# Fitting a minibinder to a helical surface of a Gilvibacter protein

The surface we looked at was built from helices, with a cluster of methionines and phenylalanines bordered by polar and acidic side chains. It belonged to a Gilvibacter protein annotated as a viral A-type inclusion protein, and our sequence may represent just one domain of it.

The target: MNLRHFLSVIVASLALLSCQNEMEAVVAVHDELMPKMTTISRLQEQLSESLPDSIRSEKQQAVIDELEAANDAMMDWMQDFGTAFDFEEINKGKPLTAAKQDSLKKYALSVQALKTQMLAAIANGQKAFETLKQNR

The starting minibinder, 76 residues long: NKKVKKDAKEVNKYLQFVILATAHVIRPLEKIKKNGGKATKEQIEIIIGTLKLIVKNAKKLVKATKKLIKSIKEEG

Folding the sequences together gives this model.
């Protein structure tokens, strides 16, 4: 009778919600990471001011470089993402073509990698700065 | 021309940042409007911090645009 048809409609509806939710999930991670750019810049500035080149170790320089690389990665990600999707697709719920739905899977993975990179840089920068404060 | 393409990519980098960061500000502002204009201190700090990033990157956008214009003139 119509039970199989009804279940198929429910499954199809859940799949459509999953696709819309994937864009919202990517944007939510991006929005979480935006204020962390300020944190990264502050840590980079604090470490660079506290550690002039003449006294900076290779390990300390690597942390400063890691902070810079994390913000650069966020800038590059935003450029690629903003070029790949229209403003209305990102911000207004405009449906994606099948090709853009496939592309979104790449950004769902890469935004998680970006989050991992940015959080690691912050943790290492905070540890390096706290070590400097303790050695005073 | 590789120089022109490189400089145009740099312009697009700062342009995309400004667009996405502005949307990031608009979303919490719309929520505050729906909440009768009541904002938490954290919401206000995030909005102000993001606006400062927008200004910083808009200044870089102006500089990148001047560089692109120079590259186009040097190509011609």
């Amino acid at each position: 009778m119509n039970l199989r048809h009804f279940l198929s409609v429910i499954v199809a509806s859940l799949a459509l919600l999953s696709c819309q939710n994937e864009m919202e999930a990517v944007v939510a991670v991006h929005d979480e990471l935006m204020p962390k750019m300020t944190t990264i810049s502050r840590l980079q500035e604090q470490l660079s001011e506290s550690l002039p080149d003449s006294i900076r170790s290779e390990k300390q320089q690597a942390v400063i470089d890691e902070l810079e690389a994390a913000n650069d990665a966020m800038m590059d990600w935003m450029q690629d993402f903003g070029t790949a999707f229209d403003f209305e697709e990102i911000n207004k719920g405009k449906p994606l073509t099948a090709a853009k739905q496939d592309s979104l899977k790449k950004y769902a993975l890469s935004v998680q990698a970006l989050k991992t990179q940015m959080l690691a840089a912050i943790a290492n920068g905070q540890k390096a700065f706290e070590t400097l404060k303790q050695n005073r | 021309n590789k120089k022109v393409k490189k400089d145009a990519k740099e312009v697009n980098k700062y342009l995309q940042f400004v667009i996405l960061a502005t949307a990031h500000v608009i979303r919490p502002l719309e929520k505050i409007k729906k909440n009768g204009g009541k904002a938490t201190k954290e919401q206000i700090e995030i909005i102000i911090g993001t606006l400062k990033l927008i200004v910083k990157n808009a200044k870089k956008l102006v500089k990148a645009t001047k560089k692109l214009i120079k590259s186009i003139k040097e190509e011609g």

The binder lay across this surface mainly through its first helix, from Lys9 to Arg27. A script chose the mutations, and each variant was built on and compared with the best design so far, which we will call the reference. All structures and binding effects here were computed, and none was tested by experiment.

## 1. p.Phe17Leu

We began in the middle of the first helix, where binder Phe17 nestled among target Met34, Met37, Met75 and Met78. With p.Phe17Leu, predicted binding was sharply reduced, and the binder could not be placed reliably. Leucine is hydrophobic too, but probably lacked the broad aromatic face needed to span these methionines.

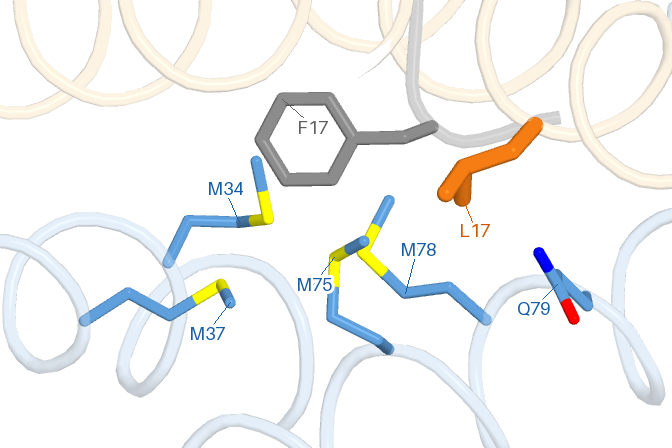
The p.Phe17Leu mutation beside Met34, Met37, Met75 and Met78, with the old side chain gray, the new one orange and target residues blue. Each close-up shows one of several predicted models, with close polar atoms joined by dashes; the text counts only contacts that most of the models share.

## 2. p.Ala23Lys

Binder Ala23 only grazed target Phe87 and Asn91. The p.Ala23Lys variant was a far poorer predicted binder, with no dependable docking arrangement. A residue with little contact can still sit in a tight space, and a long, charged lysine may not have fitted here.

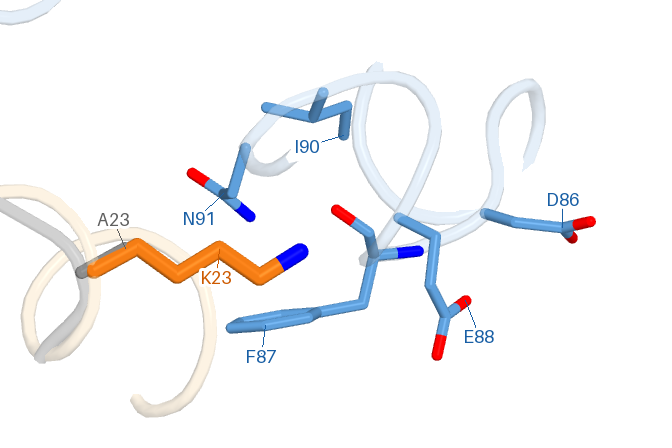
The p.Ala23Lys variant laid onto the earlier pose, near target Asp86, Phe87, Glu88, Ile90 and Asn91.

## 3. p.Asn12Ser

Next came p.Asn12Ser, at a binder asparagine that hydrogen-bonded to target Thr83. The modelled interface deteriorated. Serine bonded to target Gln79 instead, and binder Leu20 lost touch with target Phe81. The shorter side chain may have been unable to hold the helix in the same seat.

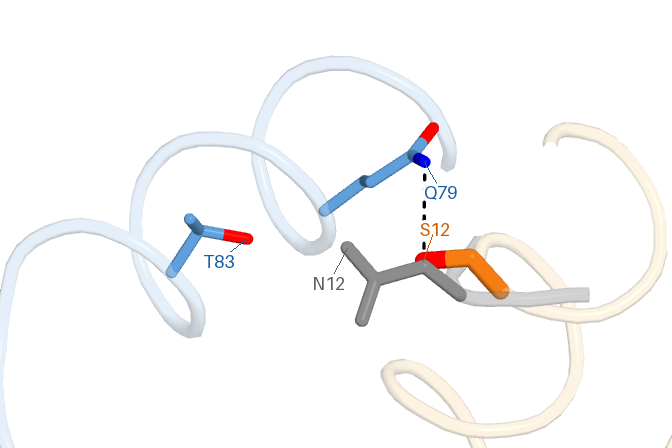
The p.Asn12Ser mutation with target Gln79 and Thr83.

## 4. p.Gly49Asn/p.Leu68Phe

This variant changed the second helix, where binder Gly49 brushed target Thr38 and Leu68 had no lasting target contact. The modelled interface improved, and p.Gly49Asn/p.Leu68Phe became the reference.

Asn49 still only skimmed Thr38 and Phe68 made no regular contact, but binder Asn12 gained a hydrogen bond to target Gln79. Replacing a flexible glycine or enlarging a hydrophobic residue might have steadied the binder, though we could credit neither mutation alone.

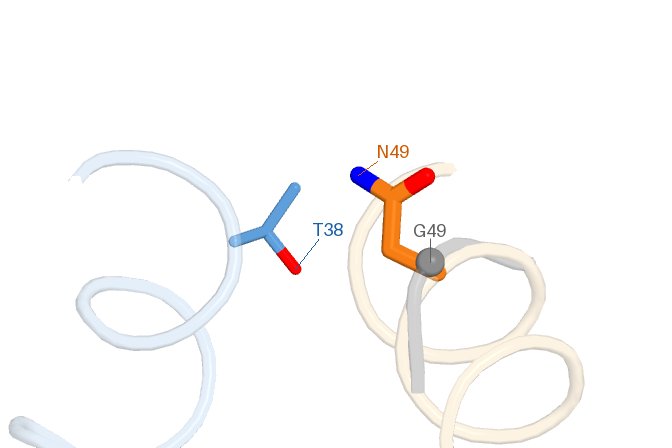
The p.Gly49Asn mutation beside target Thr38.

## 5. p.Asn12Lys/p.Leu20Phe

Binder Asn12 now bonded to target Gln79 and Thr83, while Leu20 rested against target Met78, Phe81 and Ile90. Together, p.Asn12Lys/p.Leu20Phe was predicted to diminish binding severely, leaving the binder's placement uncertain. Lysine could have disrupted the hydrogen bonds, phenylalanine could have overfilled the leucine's space, or both.

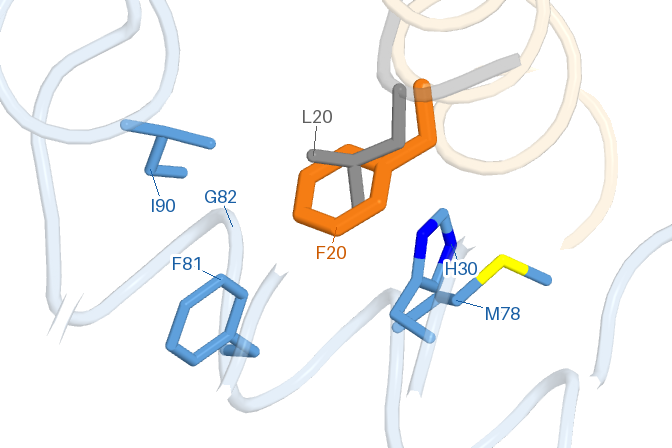
The p.Leu20Phe mutation among target His30, Met78, Phe81, Gly82 and Ile90.

## 6. p.Asn57Gln

On the binder's second helix, Asn57 just reached target Met75, and p.Asn57Gln lengthened it by one carbon. Predicted binding was reduced. Yet glutamine made fuller contact with Met75, so the contacts did not explain the loss. Touching more of the target was no guarantee of a better design.

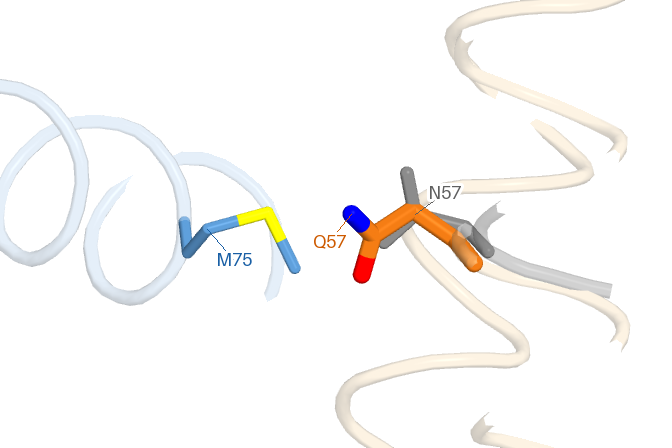
The p.Asn57Gln mutation next to target Met75.

## 7. p.His24Met

Binder His24 hydrogen-bonded to target Asp31 and lay against both that residue and Met34. The p.His24Met variant was a better predicted binder and took over as the reference.

Methionine gave up the hydrogen bond, kept the packing and extended it to target Pro35. A flexible, nonpolar chain apparently suited this patch better than a polar ring, perhaps because an exposed hydrogen bond gains little over bonding to water.

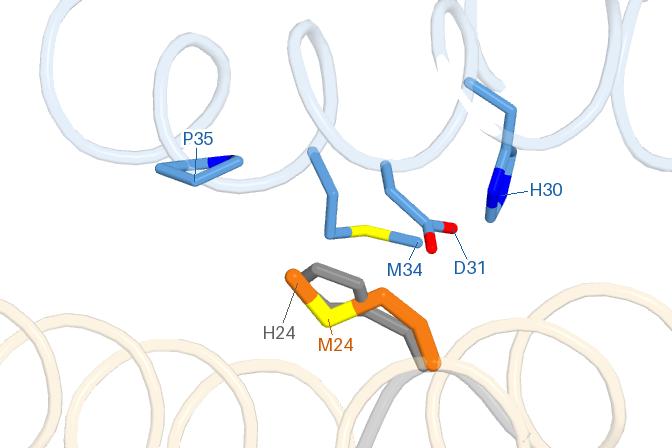
The p.His24Met mutation with target His30, Asp31, Met34 and Pro35.

## 8. p.Lys13Phe/p.Leu20His

In p.Lys13Phe/p.Leu20His, we replaced the binder lysine lying along target Met75 and Gln79, and the leucine meeting Met78, Phe81 and Ile90. The modelled interface deteriorated badly.

The binder shifted, putting Phe13 against target Met37, Asn71 and Met75, and His20 against His30, Met34 and Met78. Binder Lys9 found salt bridges to target Glu68 and Asp72, but its bond to Gln79 vanished, as did the bond from binder Asn12 to Thr83. Polar histidine may have been a poor match for the leucine's hydrophobic site, although Phe13 could also have driven the move.

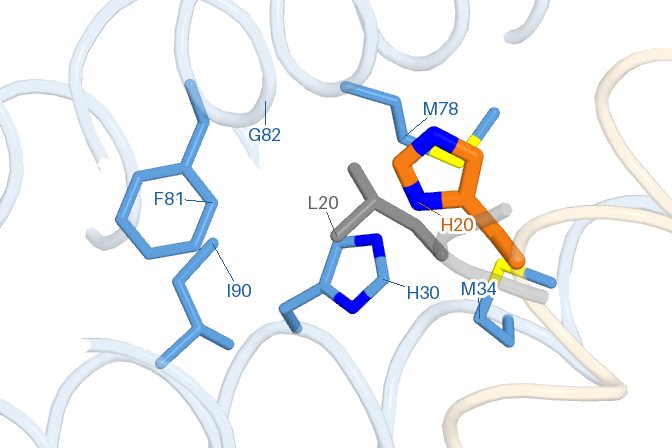
The p.Leu20His mutation with target His30, Met34, Met78, Phe81 and Ile90.

## 9. p.Pro28Gln

Binder Pro28, in the first helix, made no persistent contact with the target. The p.Pro28Gln mutation was predicted to boost binding, and we carried it forward in the reference.

Glutamine made no steady contact either, but its neighbour Arg27 now leaned on target Val27. Proline cannot donate a helical backbone hydrogen bond, so removing it plausibly let this stretch settle closer to the target.

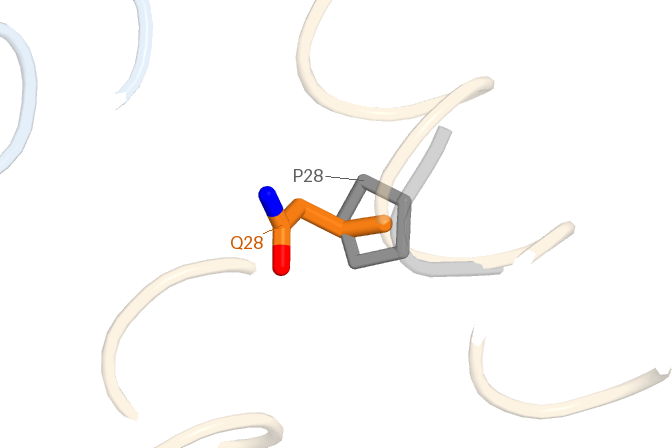
The p.Pro28Gln mutation, with no target residue near enough to be drawn.

## 10. p.Gln16Lys/p.Leu20His

Binder Gln16 lay over target Gln79 and Gly82, one helical turn from Leu20 in its site between target Met78, Phe81 and Ile90. For p.Gln16Lys/p.Leu20His, predicted binding was greatly reduced.

Lys16 kept the glutamine's contacts and added a hydrogen bond to the Gly82 backbone. His20, however, touched only Gly82, and binder Asn12 lost its bond to target Thr83. Suspicion again fell on histidine, though it was never tried alone.

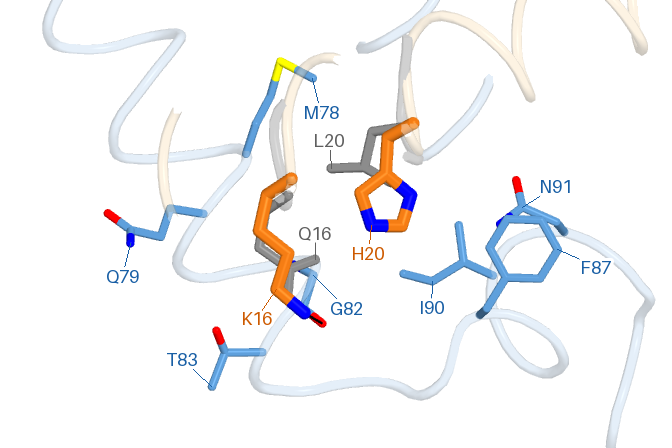
The p.Gln16Lys/p.Leu20His mutations near target Met78, Gln79, Gly82, Phe87 and Ile90.

## 11. p.Lys9Arg/p.Gln16Asn

Binder Lys9 made a backbone hydrogen bond with target Gln79, and Gln16 covered Gln79 and Gly82. With p.Lys9Arg/p.Gln16Asn, predicted binding was essentially unchanged, so the reference stayed. Arg9 kept the bond, while Asn16 kept the packing and added a hydrogen bond to target Thr83. These conservative swaps seemed to preserve what mattered.

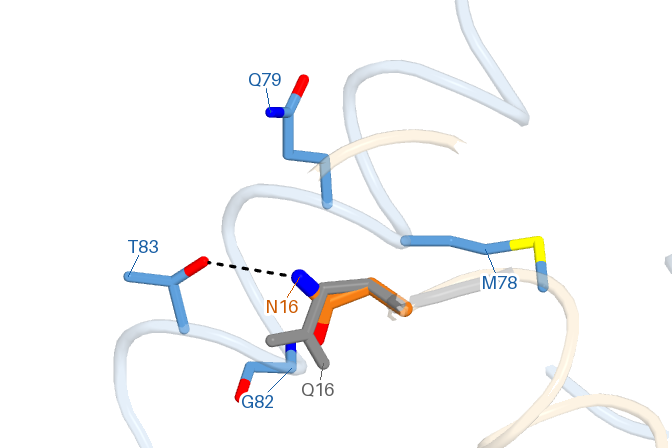
The p.Gln16Asn mutation beside target Met78, Gln79, Gly82 and Thr83.

## 12. p.Phe17Glu/p.Met24Leu

Here, p.Phe17Glu/p.Met24Leu altered the binder's ring in the methionine cluster and the side chain covering target Asp31, Met34 and Pro35. The result was a much poorer predicted binder.

Glu17 retained only target Met75 and Met78, and Leu24 no longer reached Pro35. Placing a charge among methionines was probably costly, but the shorter leucine may have contributed.

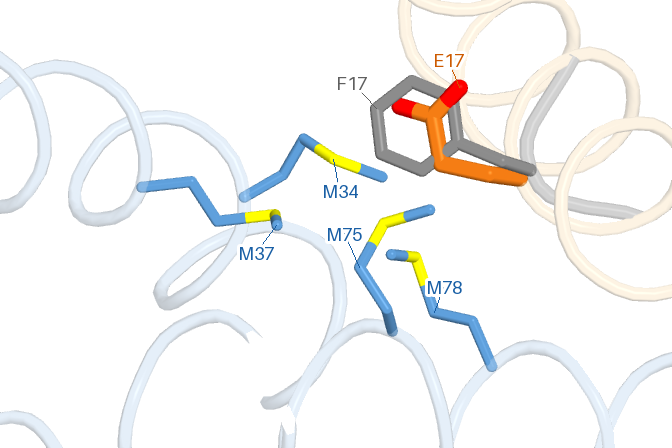
The p.Phe17Glu mutation among target Met34, Met37, Met75 and Met78.

## 13. p.Lys9Met/p.Ile19Val

We then tried p.Lys9Met/p.Ile19Val, changing the binder lysine bonded to target Gln79 and the isoleucine resting on target Phe87. The modelled interface neither improved nor deteriorated appreciably, and both contacts survived. A bond through the backbone presumably asked little of side chain 9, and valine seemed large enough to meet Phe87.

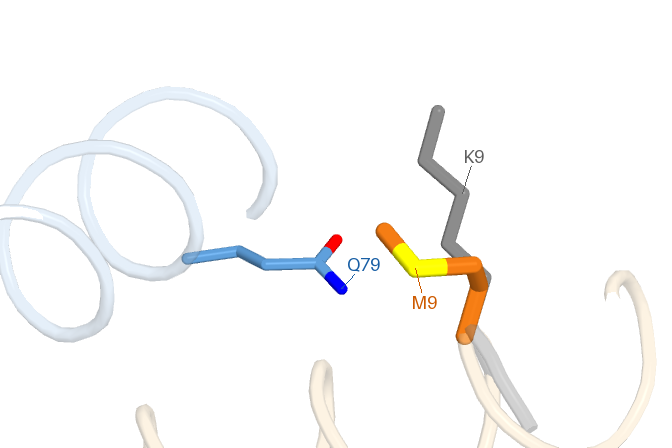
The p.Lys9Met mutation next to target Gln79.

## 14. p.Gln16Glu

The p.Gln16Glu mutation put a negative charge on the binder side chain spanning target Gln79 and Gly82. Predicted binding stayed about level. Glutamate, nearly identical in shape, made the same contacts, which suggested that this position was exposed enough to accommodate a charge.

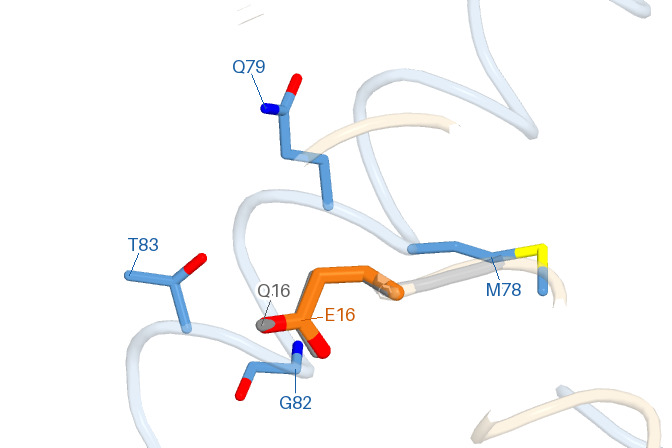
The p.Gln16Glu mutation with target Met78, Gln79, Gly82 and Thr83.

## 15. p.Gln16Phe

At the same binder position, over target Gln79 and Gly82, p.Gln16Phe introduced an aromatic ring. This was predicted to diminish binding.

The ring added contact with target Thr83, but binder Asn12 lost its bonds to Gln79 and Thr83, and binder Lys13 came away from Gln79. Where asparagine and glutamate had fitted, phenylalanine probably crowded its polar neighbours.

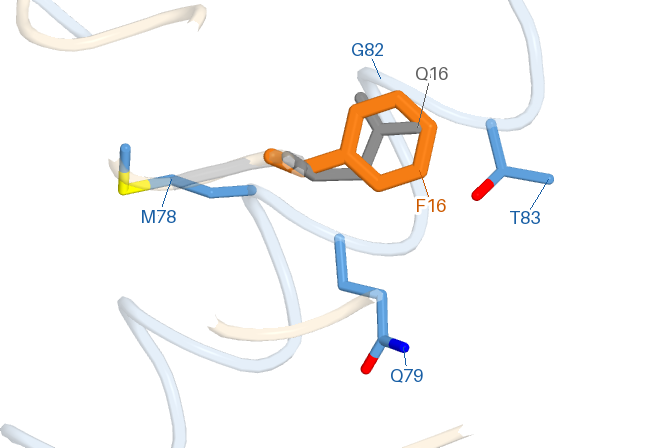
The p.Gln16Phe mutation near target Met78, Gln79, Gly82 and Thr83.

## 16. p.Arg27Glu

Binder Arg27 formed a salt bridge with target Asp31, hydrogen-bonded to Asn91 and lay against Val27. Reversing its charge with p.Arg27Glu made the modelled interface deteriorate. Glutamate held no stable target contact, as we might expect of a shorter, acidic side chain facing an aspartate.

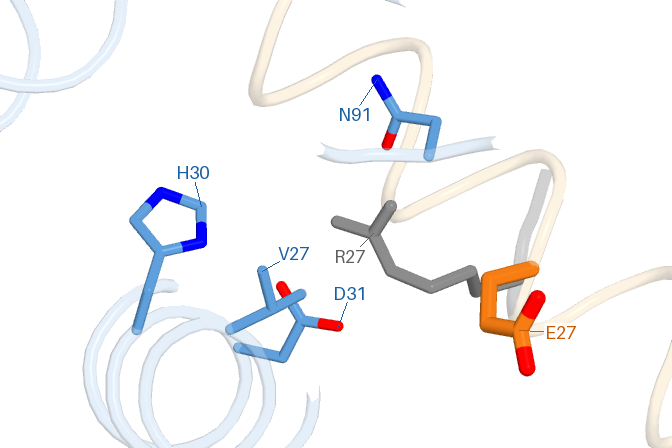
The p.Arg27Glu mutation facing target Val27, His30, Asp31 and Asn91.

## 17. p.Arg27Tyr

With p.Arg27Tyr, an uncharged ring replaced the same binder arginine and its links to target Val27, Asp31 and Asn91. Predicted binding fell steeply, and no trustworthy placement emerged. Like glutamate, tyrosine could not form the salt bridge, and its rigid bulk may have added a problem of fit.

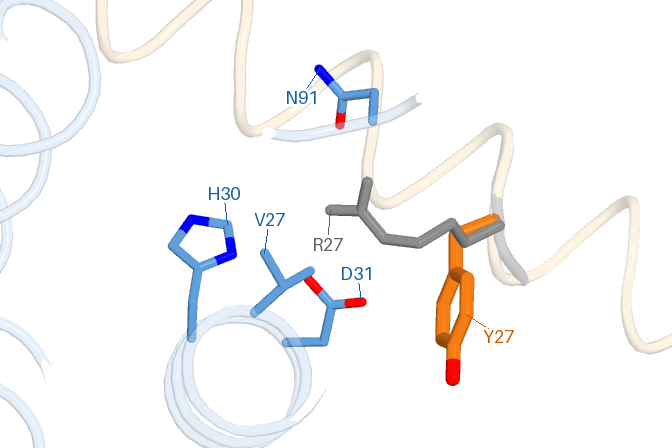
The p.Arg27Tyr variant superimposed on the earlier pose, by target Val27, His30, Asp31 and Asn91.

## 18. p.Phe17Arg

We returned to binder Phe17, seated among target Met34, Met37, Met75 and Met78, with p.Phe17Arg. This variant was a far poorer predicted binder.

Arginine formed a salt bridge with target Asp76 but, of the methionines, touched only Met75. Binder Lys13 and Tyr14 also lost their hold on Met75. As with leucine and glutamate, the likely problem was the missing aromatic ring, and a new salt bridge did not compensate.

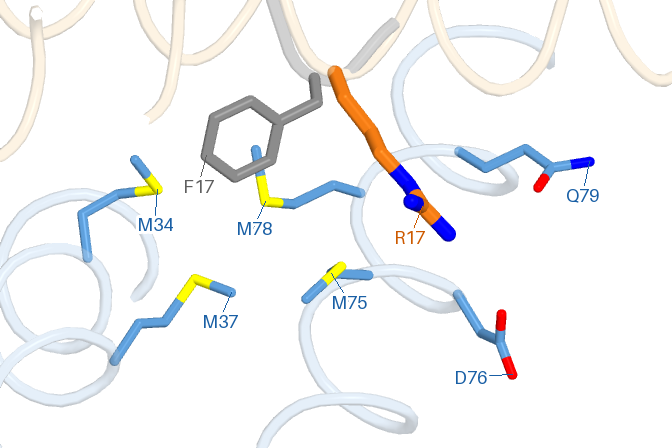
The p.Phe17Arg mutation with target Met34, Met37, Met75, Asp76 and Met78.

## 19. p.Thr50Arg/p.Asn57Gln

On the second helix, binder Thr50 and Asn57 lightly touched target Met34 and Met75, respectively. Under p.Thr50Arg/p.Asn57Gln, the modelled interface deteriorated markedly.

Arg50 merely brushed target Pro35, and Gln57 brushed Met75. Binder Met24 and Ile46 lost contact with Pro35, as did binder Asn49 with target Thr38. The long arginine may have pushed this edge apart, although Gln57 had already been unfavorable by itself in an earlier reference.

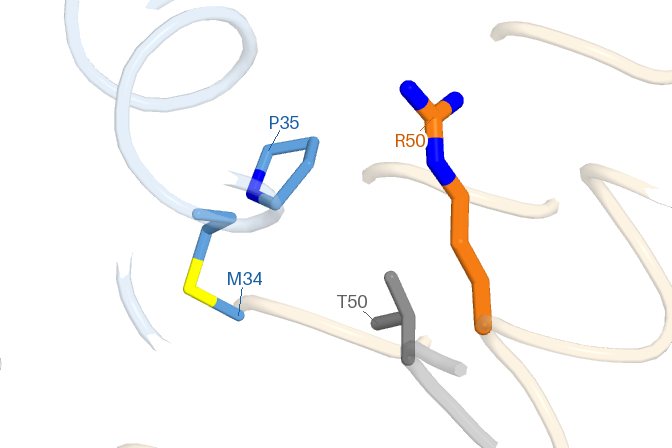
The p.Thr50Arg mutation beside target Met34 and Pro35.

## What this target wanted

The best design was the reference from variant 9, carrying p.His24Met/p.Pro28Gln/p.Gly49Asn/p.Leu68Phe. It was a far better predicted binder than the start, with a confidently modelled interface.

Its sequence: NKKVKKDAKEVNKYLQFVILATAMVIRQLEKIKKNGGKATKEQIEIIINTLKLIVKNAKKLVKATKKFIKSIKEEG

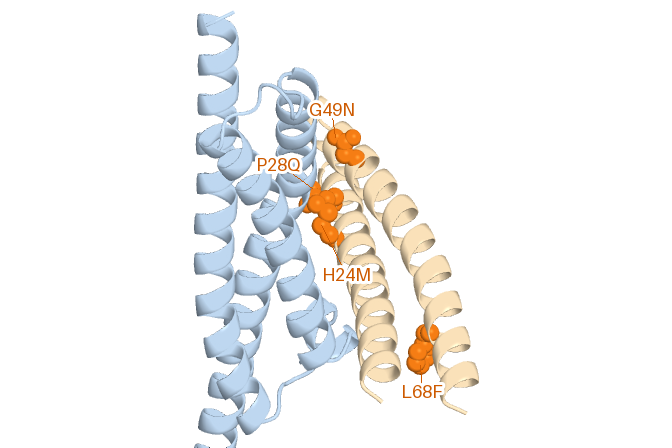
The final complex, with the target pale blue, the binder pale orange and side chains that differ from the start as orange spheres.

The predictions favored a hydrophobic centre on the binder's first helix: aromatic Phe17 in the methionine cluster, flexible Met24 reaching target Pro35, and Leu20 against target Met78, Phe81 and Ile90. The case for Leu20 rested only on paired mutations. Polar anchors flanked this centre, with binder Asn12 bonding to target Gln79 and Thr83, and a long, positive Arg27 meeting target Asp31 and Asn91.

Glutamine was preferred to proline at binder position 28, and Asn49 and Phe68 helped as a pair. There was latitude at position 9, for valine at 19, and for modestly sized polar residues at 16.

The predictions argued against replacing Phe17 or Arg27, shortening Asn12, or putting a ring at binder position 16 or 20. They also disfavored longer side chains at 23, at 57 and probably at 50. On this surface, a new contact seemed worth little if it displaced those already holding the helix.